Biochemist: The target is the nucleotide exchange factor GrpE from Actinomycetes, possibly just one domain of it: MLTETGAPAETGLLKRERKTLVETCIYVRDRATSKAIADRLAWALNEVGVVEDRPAGEPFDTARHEAGGTTPTADGRLAGTIAAVEISGYTDRGQVLRAPVVTVYQGDAR

The starting antibody Fv, numbered sequentially along each chain, is: VH: QVQLQQPGAELVKPGASVKLSCKASGYTFNLAESNWVKQRPGQGLEWIGNIIIVFGEIHYNEKFKNKATLTVDTSSSTAYMQLSSLTSDDSAVYYCANEVSGLLYWGQGTLVTVSA VL: DIVMTQAAPSVPVTPGESVSISCRSSKSVLFVFNNNRLYWFLQRPGQSPQLLIYRASNRASGVPDRFSGSGSGTAFTLRISRVEAEDVGVYYCLQSVMIPYTFGAGTKLELK

This is the structural model for those sequences.
Amino acid sequence: MLTETGAPAETGLLKRERKTLVETCIYVRDRATSKAIADRLAWALNEVGVVEDRPAGEPFDTARHEAGGTTPTADGRLAGTIAAVEISGYTDRGQVLRAPVVTVYQGDAR
Amino acid sequence: QVQLQQPGAELVKPGASVKLSCKASGYTFNLAESNWVKQRPGQGLEWIGNIIIVFGEIHYNEKFKNKATLTVDTSSSTAYMQLSSLTSDDSAVYYCANEVSGLLYWGQGTLVTVSA
Amino acid sequence: DIVMTQAAPSVPVTPGESVSISCRSSKSVLFVFNNNRLYWFLQRPGQSPQLLIYRASNRASGVPDRFSGSGSGTAFTLRISRVEAEDVGVYYCLQSVMIPYTFGAGTKLELK
């Protein structure tokens, strides 16, 4: 029989348990080779407010993104934009869990 | 008390295959991530690949994807690595290393010697 | 691939001294919830590797408190205070944030 006592302790425990599940889902999604498994995990994360950030094509922003490397481009319109996402970022209901690690286009003036 | 048991040594001929075992005890096998690591004499450690057991996700270092085949038998709590087309470059100690709850536990290693 | 660099291949030490061993990664190993997926291992001569530190700074059970890990992102340090003879061996860092997982080349701790 459940009692009505312990509500603050149960809330703290529930937050820790949610954190563990979110961390585990992201861990497995980072490694999933099956698209079906990866998509199911992304869907479940999104349902609880954890949104994947894959900013390919966006301008690189040192406040939001981590540079993992560069790749040259002869197209000046691409310089300073994100060429690829090496590791997905995640935001949990507006709070950043992890910034994405990205490859940035570097201009090739030659 | 997490333990990973590996046979101590295997002597094999060039061109043959060998299947190495890693028997786990002291934890729930399906909850682990099973890794394999190569170490040549006097040299460093190389990650070969792993299985995330509950999901059946298998990953290989590209260097070893045509050399090693990883499997598990959950009924016996045993991970296996088969090495194929053995050459002298394959002579090394092979460790299993299992991640359980963020901790990484090592077997004692199997010395594989490839000799005619 | 993430390259793990341990710049010093060996470090000579006198028992009782403190030493630091560094490890740098070519890309961030920081996972969610401030979890740096970074391990430190000691391999004593003739033995399998032994876990010392996980998540960059957490000591594994049974590891003496003279071992400590620090760092975040791409730069990490293992500090050993008051080195003892049993601390001799090769120290490796390992990242487990991105497949393939990669080790540093190792740093050998030797008594003078």

Structural biologist: The structures and effects on binding are all computed, so they are presumably reasonable guesses but not measurements.

Biochemist: Does light-chain F31->A/M98->N give better predicted affinity than the starting design has?

Structural biologist: No, poorer. F31 in CDR-L1 lies against target E23, I26, Y27 and R98, and M98 in CDR-L3 against target I87. Neither replacement keeps a steady contact, and the pose changes, probably because so much nonpolar surface is gone.

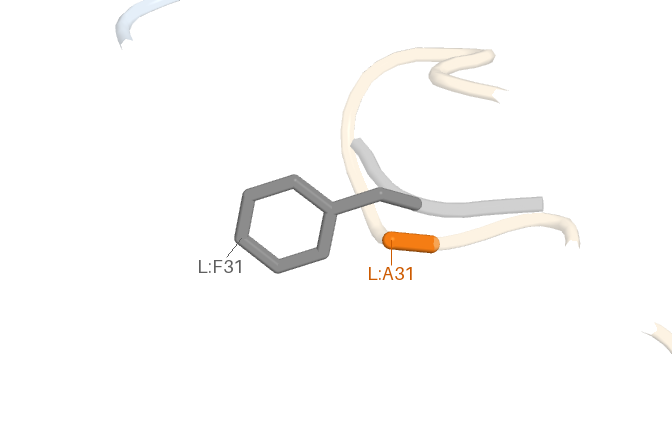
Light-chain F31->A with the old binder overlaid on the new pose, old side chain gray and new orange; target residues, blue in other close-ups, are too distant to draw. Only one of the repeated predictions is pictured each time, with dashes for its possible hydrogen bonds; the discussion ignores those that don't recur across predictions.

Biochemist: Is light-chain K27->T expected to enhance or reduce affinity?

Structural biologist: It is expected to reduce it greatly. This CDR-L1 lysine rests against target G68 and E86, forming a salt bridge with the latter. Threonine is short and neutral, and no reliable pose emerges.

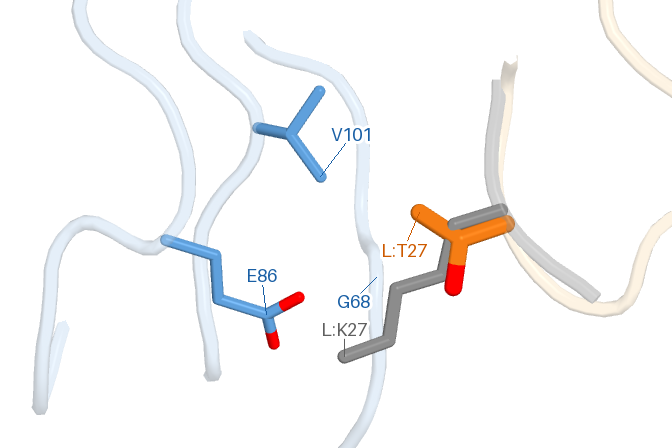
Light-chain K27->T overlaid on the earlier pose, with target G68, E86 and V101.

Biochemist: Evaluate the effect of heavy-chain I58->V with light-chain F33->Q.

Structural biologist: Predicted affinity decreases. I58 only grazes target T33, and valine loses that touch. F33 covers target K19, V22, E23 and L97, whereas glutamine merely brushes T33 and S34 in a different pose. Losing the ring is the likelier cause, though it is not isolated.

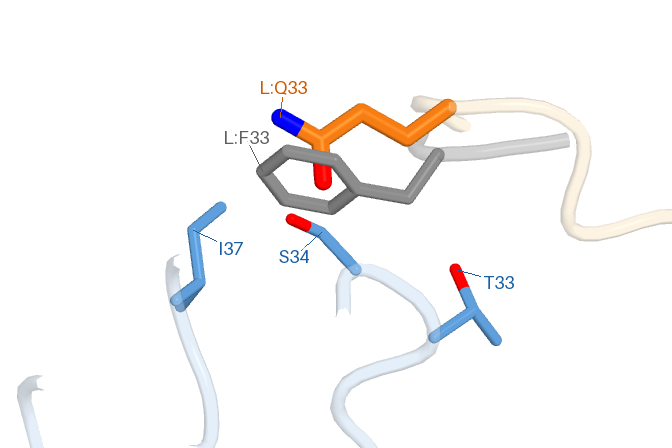
Light-chain F33->Q with the old binder overlaid on the new pose, near target T33, S34 and I37.

Biochemist: Tell me whether light-chain K27->N leaves binding better or worse.

Structural biologist: Much worse, by prediction, with no dependable pose. Two short, neutral replacements now behave alike, suggesting that target E86 calls for lysine's reach and charge.

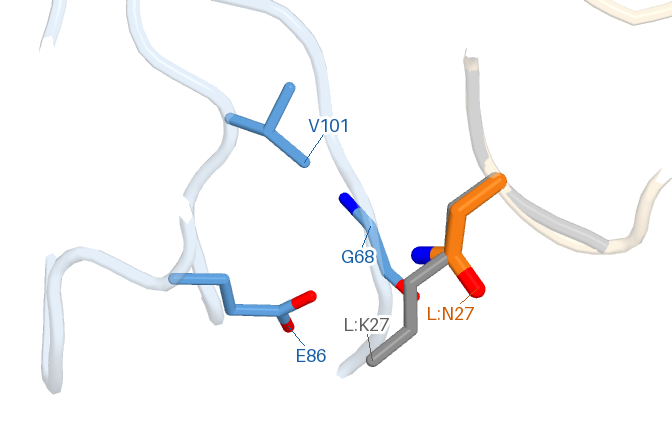
Light-chain K27->N overlaid on the earlier pose, with target G68, E86 and V101.

Biochemist: Is the interaction likely to be reinforced by light-chain S28->N/N35->L?

Structural biologist: No, likely badly undermined. S28 skims target E66 and I87, while N35 hydrogen-bonds to target E23, which a leucine side chain cannot do. That may matter, but the variant's pose is too uncertain to tell.

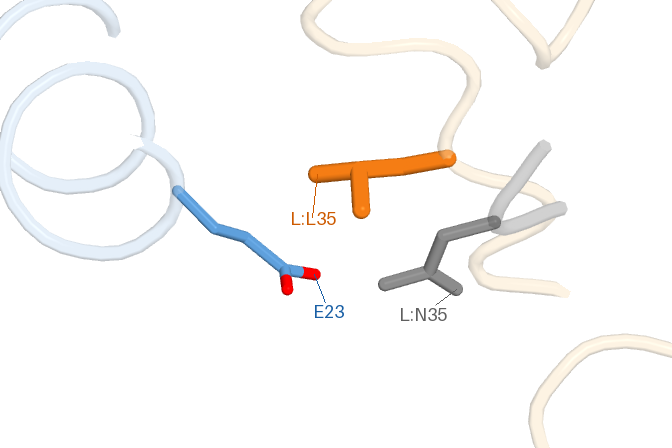
Light-chain N35->L overlaid on the earlier pose, with target E23.

Biochemist: Does light-chain Y101->D favor binding or disfavor it?

Structural biologist: The prediction favors it, and this becomes the running best. In CDR-L3, a hydrogen bond to target R31 becomes a salt bridge, and light-chain R37 no longer crowds that arginine with a like charge. Heavy-chain E57 gains target I37, while heavy-chain I52 and E99 lose contacts with target R31 and Y27, respectively. Better charge pairing plausibly outweighs those losses.

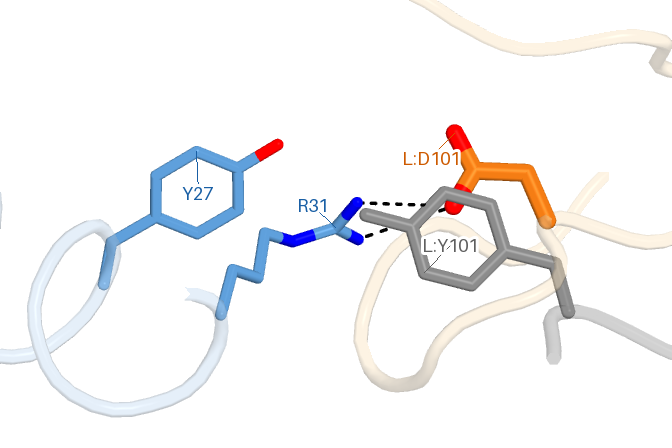
Light-chain Y101->D, with target Y27 and R31.

Biochemist: Does light-chain F31->Y/D101->Y give better affinity than the running best has?

Structural biologist: No, far poorer predicted affinity. Y31 adds hydrogen bonds to target D30 and the Y27 backbone, and Y101 bonds to target Y27 and R31. But the salt bridge goes, and light-chain R37 again sits near target R31. The extra hydrogen bonds apparently do not compensate, and Y31 may carry its own cost.

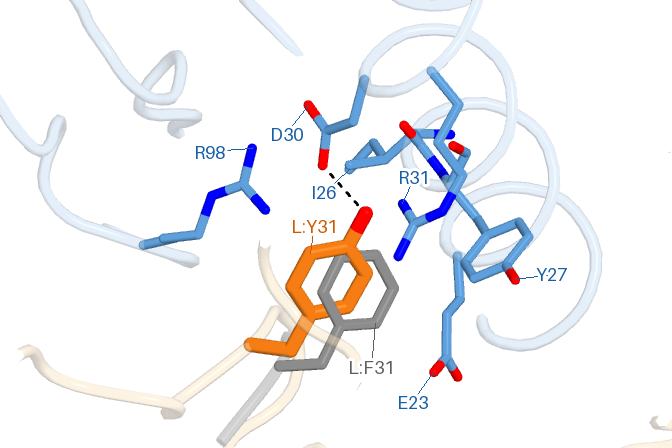
Light-chain F31->Y, with target E23, I26, Y27, D30, R31 and R98.

Biochemist: Is heavy-chain E33->V with light-chain S96->Y/I99->D/D101->W expected to enhance or reduce affinity?

Structural biologist: A large reduction is expected, with no credible pose. E33 hydrogen-bonds to target Y27, and the three light-chain residues surround target R31. Added bulk and a relocated negative charge may disrupt that arrangement.

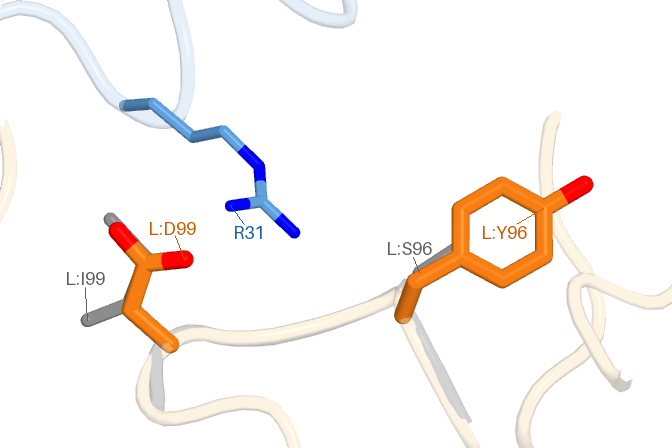
Light-chain S96->Y/I99->D overlaid on the earlier pose, with target R31.

Biochemist: Evaluate heavy-chain L31->G/I58->F with light-chain F31->L/V97->L.

Structural biologist: Predicted affinity increases, making this the running best. Neither new heavy-chain residue holds a steady contact. Light-chain L31 keeps the packing on target E23, I26 and Y27 and adds a backbone hydrogen bond to R98. Light-chain L97 lightly reaches target D30, I87 and R98 as well as R31, and light-chain R37 gains a hydrogen bond to target Y27. The light chain may fit better, but no single mutation can take the credit.

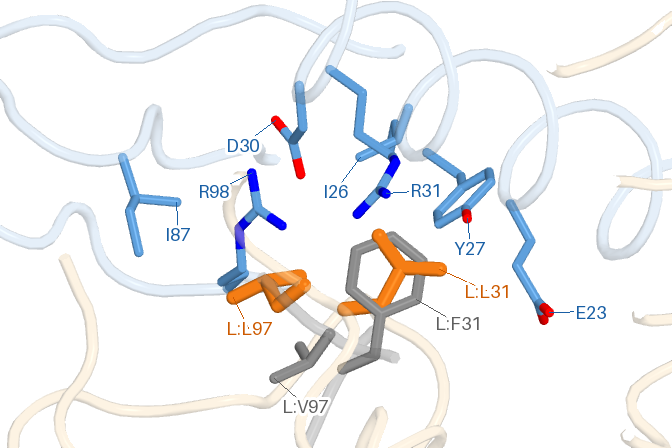
Light-chain F31->L/V97->L, with target E23, I26, Y27, D30, R31, I87 and R98.

Biochemist: Does light-chain R37->Y leave binding better or worse than the running best?

Structural biologist: Worse, in the prediction. Both side chains lie against target Y27, but tyrosine hydrogen-bonds to target E23 instead of Y27. Arginine's bond or charge may suit this spot better, though the contacts do not settle it.

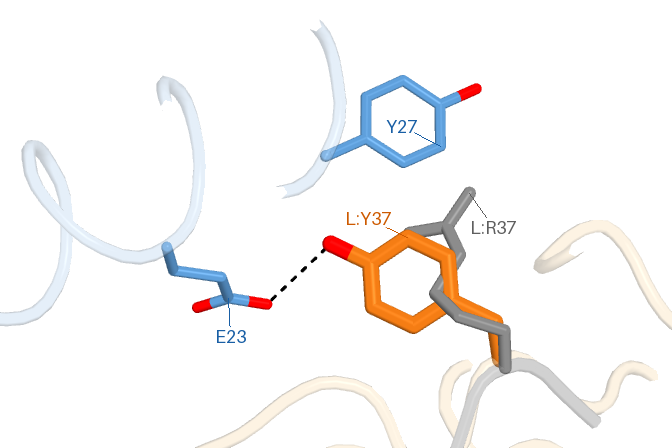
Light-chain R37->Y, with target E23 and Y27.

Biochemist: Is the interaction likely to be reinforced by heavy-chain I52->K with light-chain S28->D/L97->I/D101->I?

Structural biologist: No, likely severely undermined, and no pose is trustworthy. The first three positions make only glancing contacts, but I101 cannot form the salt bridge to target R31. D28 could also repel target E66.

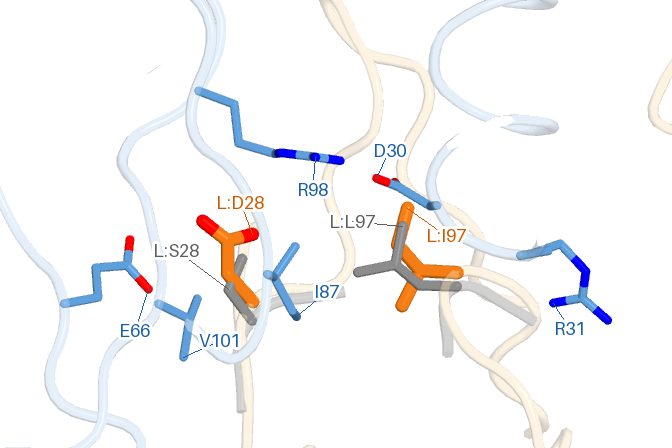
Light-chain L97->I/S28->D overlaid on the earlier pose, with target D30, R31, E66, I87, R98 and V101.

Biochemist: Does heavy-chain E57->M favor binding or disfavor it?

Structural biologist: Neither, the prediction suggests, so E57 stays. This CDR-H2 glutamate hydrogen-bonds to the backbone of target T33 and S34. Methionine gives up those bonds, keeps target A32 and I37 and adds V28, apparently an even trade of polar for nonpolar contact.

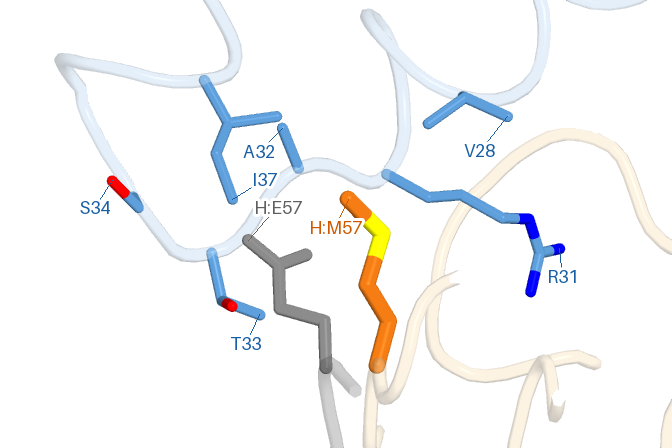
Heavy-chain E57->M, with target V28, R31, A32, T33, S34 and I37.

Biochemist: Does light-chain L31->Y/M98->Q/I99->T/D101->Y give better affinity?

Structural biologist: No, predicted affinity is far poorer, without a reliable pose. Polar groups replace nonpolar side chains that meet target I26, I87 and R31, and the salt bridge to R31 is removed. Any of these could contribute.

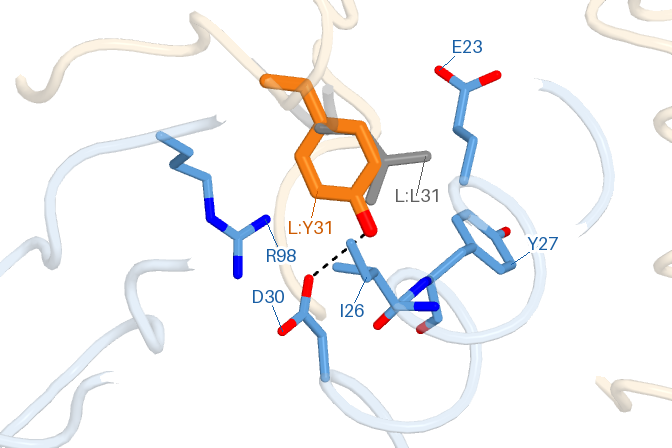
Light-chain L31->Y, with target E23, I26, Y27, D30 and R98.

Biochemist: Is heavy-chain I52->M with light-chain L30->F expected to enhance or reduce affinity?

Structural biologist: It is expected to enhance it, and both mutations join the running best. Each turns a faint touch into real packing, M52 against target Y27 and V28 and F30 against target R98. Flexible methionine and a broad ring plausibly fill gaps, though their shares cannot be separated.

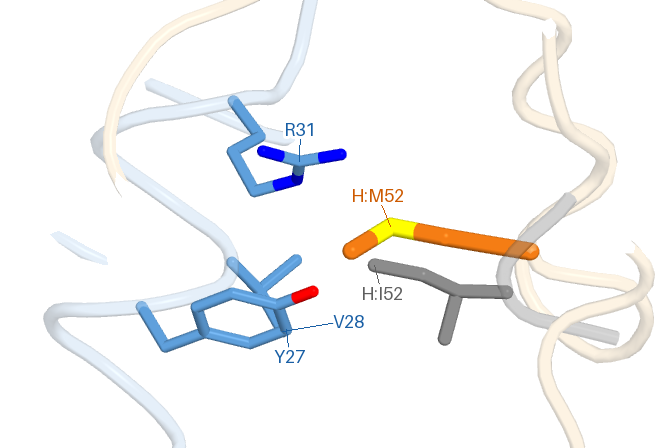
Heavy-chain I52->M, with target Y27, V28 and R31.

Biochemist: Evaluate light-chain L31->V.

Structural biologist: Computed affinity decreases. Valine retains target I26, Y27 and the backbone bond to R98, but no longer reaches E23. Despite small gains elsewhere, it seems too short for this surface.

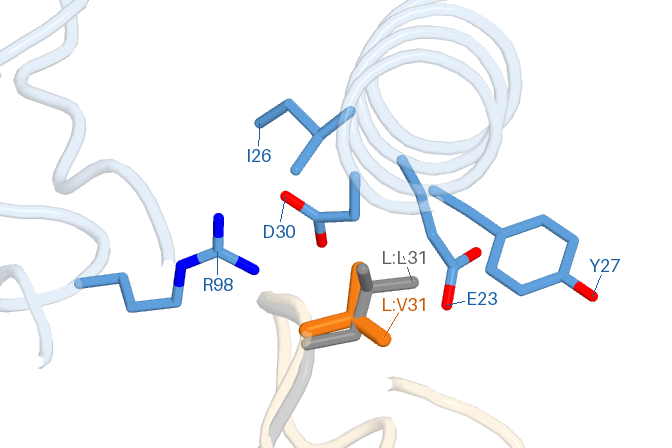
Light-chain L31->V, with target E23, I26, Y27, D30 and R98.

Biochemist: Does light-chain F33->D/R37->T/S96->G/D101->V leave binding better or worse?

Structural biologist: It is predicted to be much worse, and the pose is unresolved. The old residues engage the target's V22 and L97 patch, Y27 and R31, so several supports probably go at once. D33 would also put a negative charge near target E23.

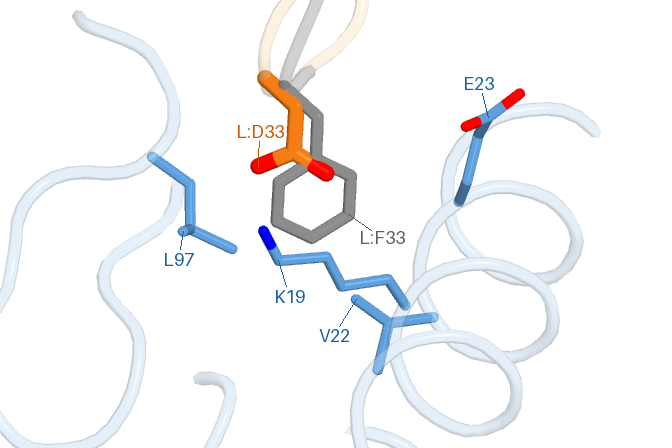
Light-chain F33->D overlaid on the earlier pose, with target K19, V22, E23 and L97.

Biochemist: Is the interaction likely to be reinforced by heavy-chain E33->I/F58->Y with light-chain F33->I/R37->K?

Structural biologist: No, likely greatly undermined. Heavy-chain I33 and light-chain K37 lack their predecessors' hydrogen bonds to target Y27, while position 58 still just brushes target T33. Light-chain I33 only grazes target K19 and L97, and light-chain L31 loses target E23, I26 and R98. CDR-L1 appears to loosen its grip.

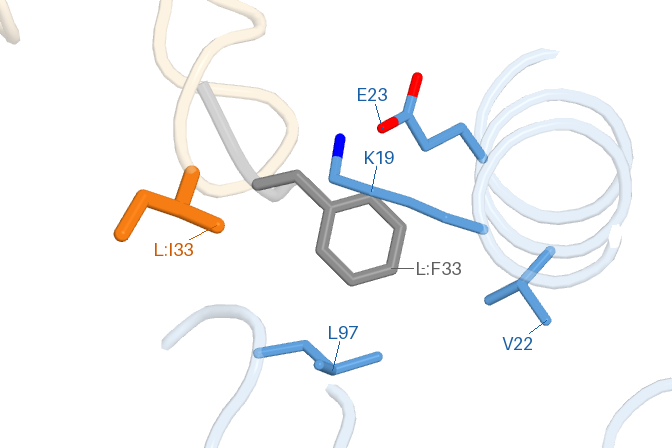
Light-chain F33->I, with target K19, V22, E23 and L97.

Biochemist: Does heavy-chain E33->I alone favor binding or disfavor it?

Structural biologist: Neither, it seems from the prediction, and E33 stays. Its hydrogen bond to target Y27 goes, but the backbones of light-chain S96 and L97 gain bonds to target Y27 and R31, perhaps compensating. The previous variant's drop therefore probably involves its other mutations.

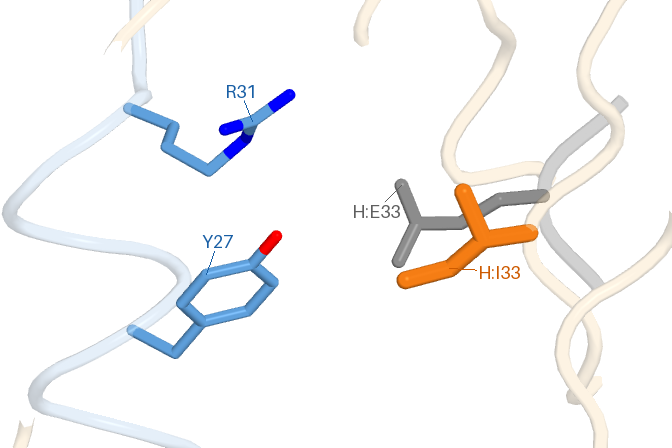
Heavy-chain E33->I, with target Y27 and R31.

Biochemist: Which design is best overall?

Structural biologist: The one carrying heavy-chain L31->G/I52->M/I58->F and light-chain L30->F/F31->L/V97->L/Y101->D. It has a confident modelled interface and is predicted to bind far better than the start: VH: QVQLQQPGAELVKPGASVKLSCKASGYTFNGAESNWVKQRPGQGLEWIGNIMIVFGEFHYNEKFKNKATLTVDTSSSTAYMQLSSLTSDDSAVYYCANEVSGLLYWGQGTLVTVSA VL: DIVMTQAAPSVPVTPGESVSISCRSSKSVFLVFNNNRLYWFLQRPGQSPQLLIYRASNRASGVPDRFSGSGSGTAFTLRISRVEAEDVGVYYCLQSLMIPDTFGAGTKLELK

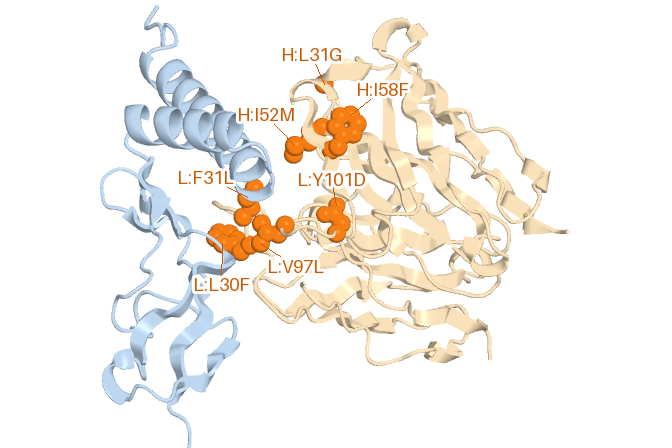
The whole final complex, target pale blue and binder pale orange, with side chains that differ from the start as orange spheres.

Biochemist: What does this target want from a binder?

Structural biologist: The predictions favor two charge pairs, light-chain K27 with target E86 and light-chain D101 with target R31. They also favor nonpolar cover along the target helix from K19 to V28: leucine at light-chain 31, phenylalanine at light-chain 33 and probably methionine at heavy-chain 52, with light-chain F30 against target R98. Light-chain R37 is preferred to tyrosine beside target Y27, and light-chain N35 and R55 supply polar partners for target E23. Heavy-chain 33 tolerates isoleucine, and heavy-chain 57 methionine.

They argue against short, neutral residues at light-chain 27 and shrinking light-chain 31 below leucine. Replacing light-chain F33 or D101 also looks risky, although those losses all come alongside other mutations.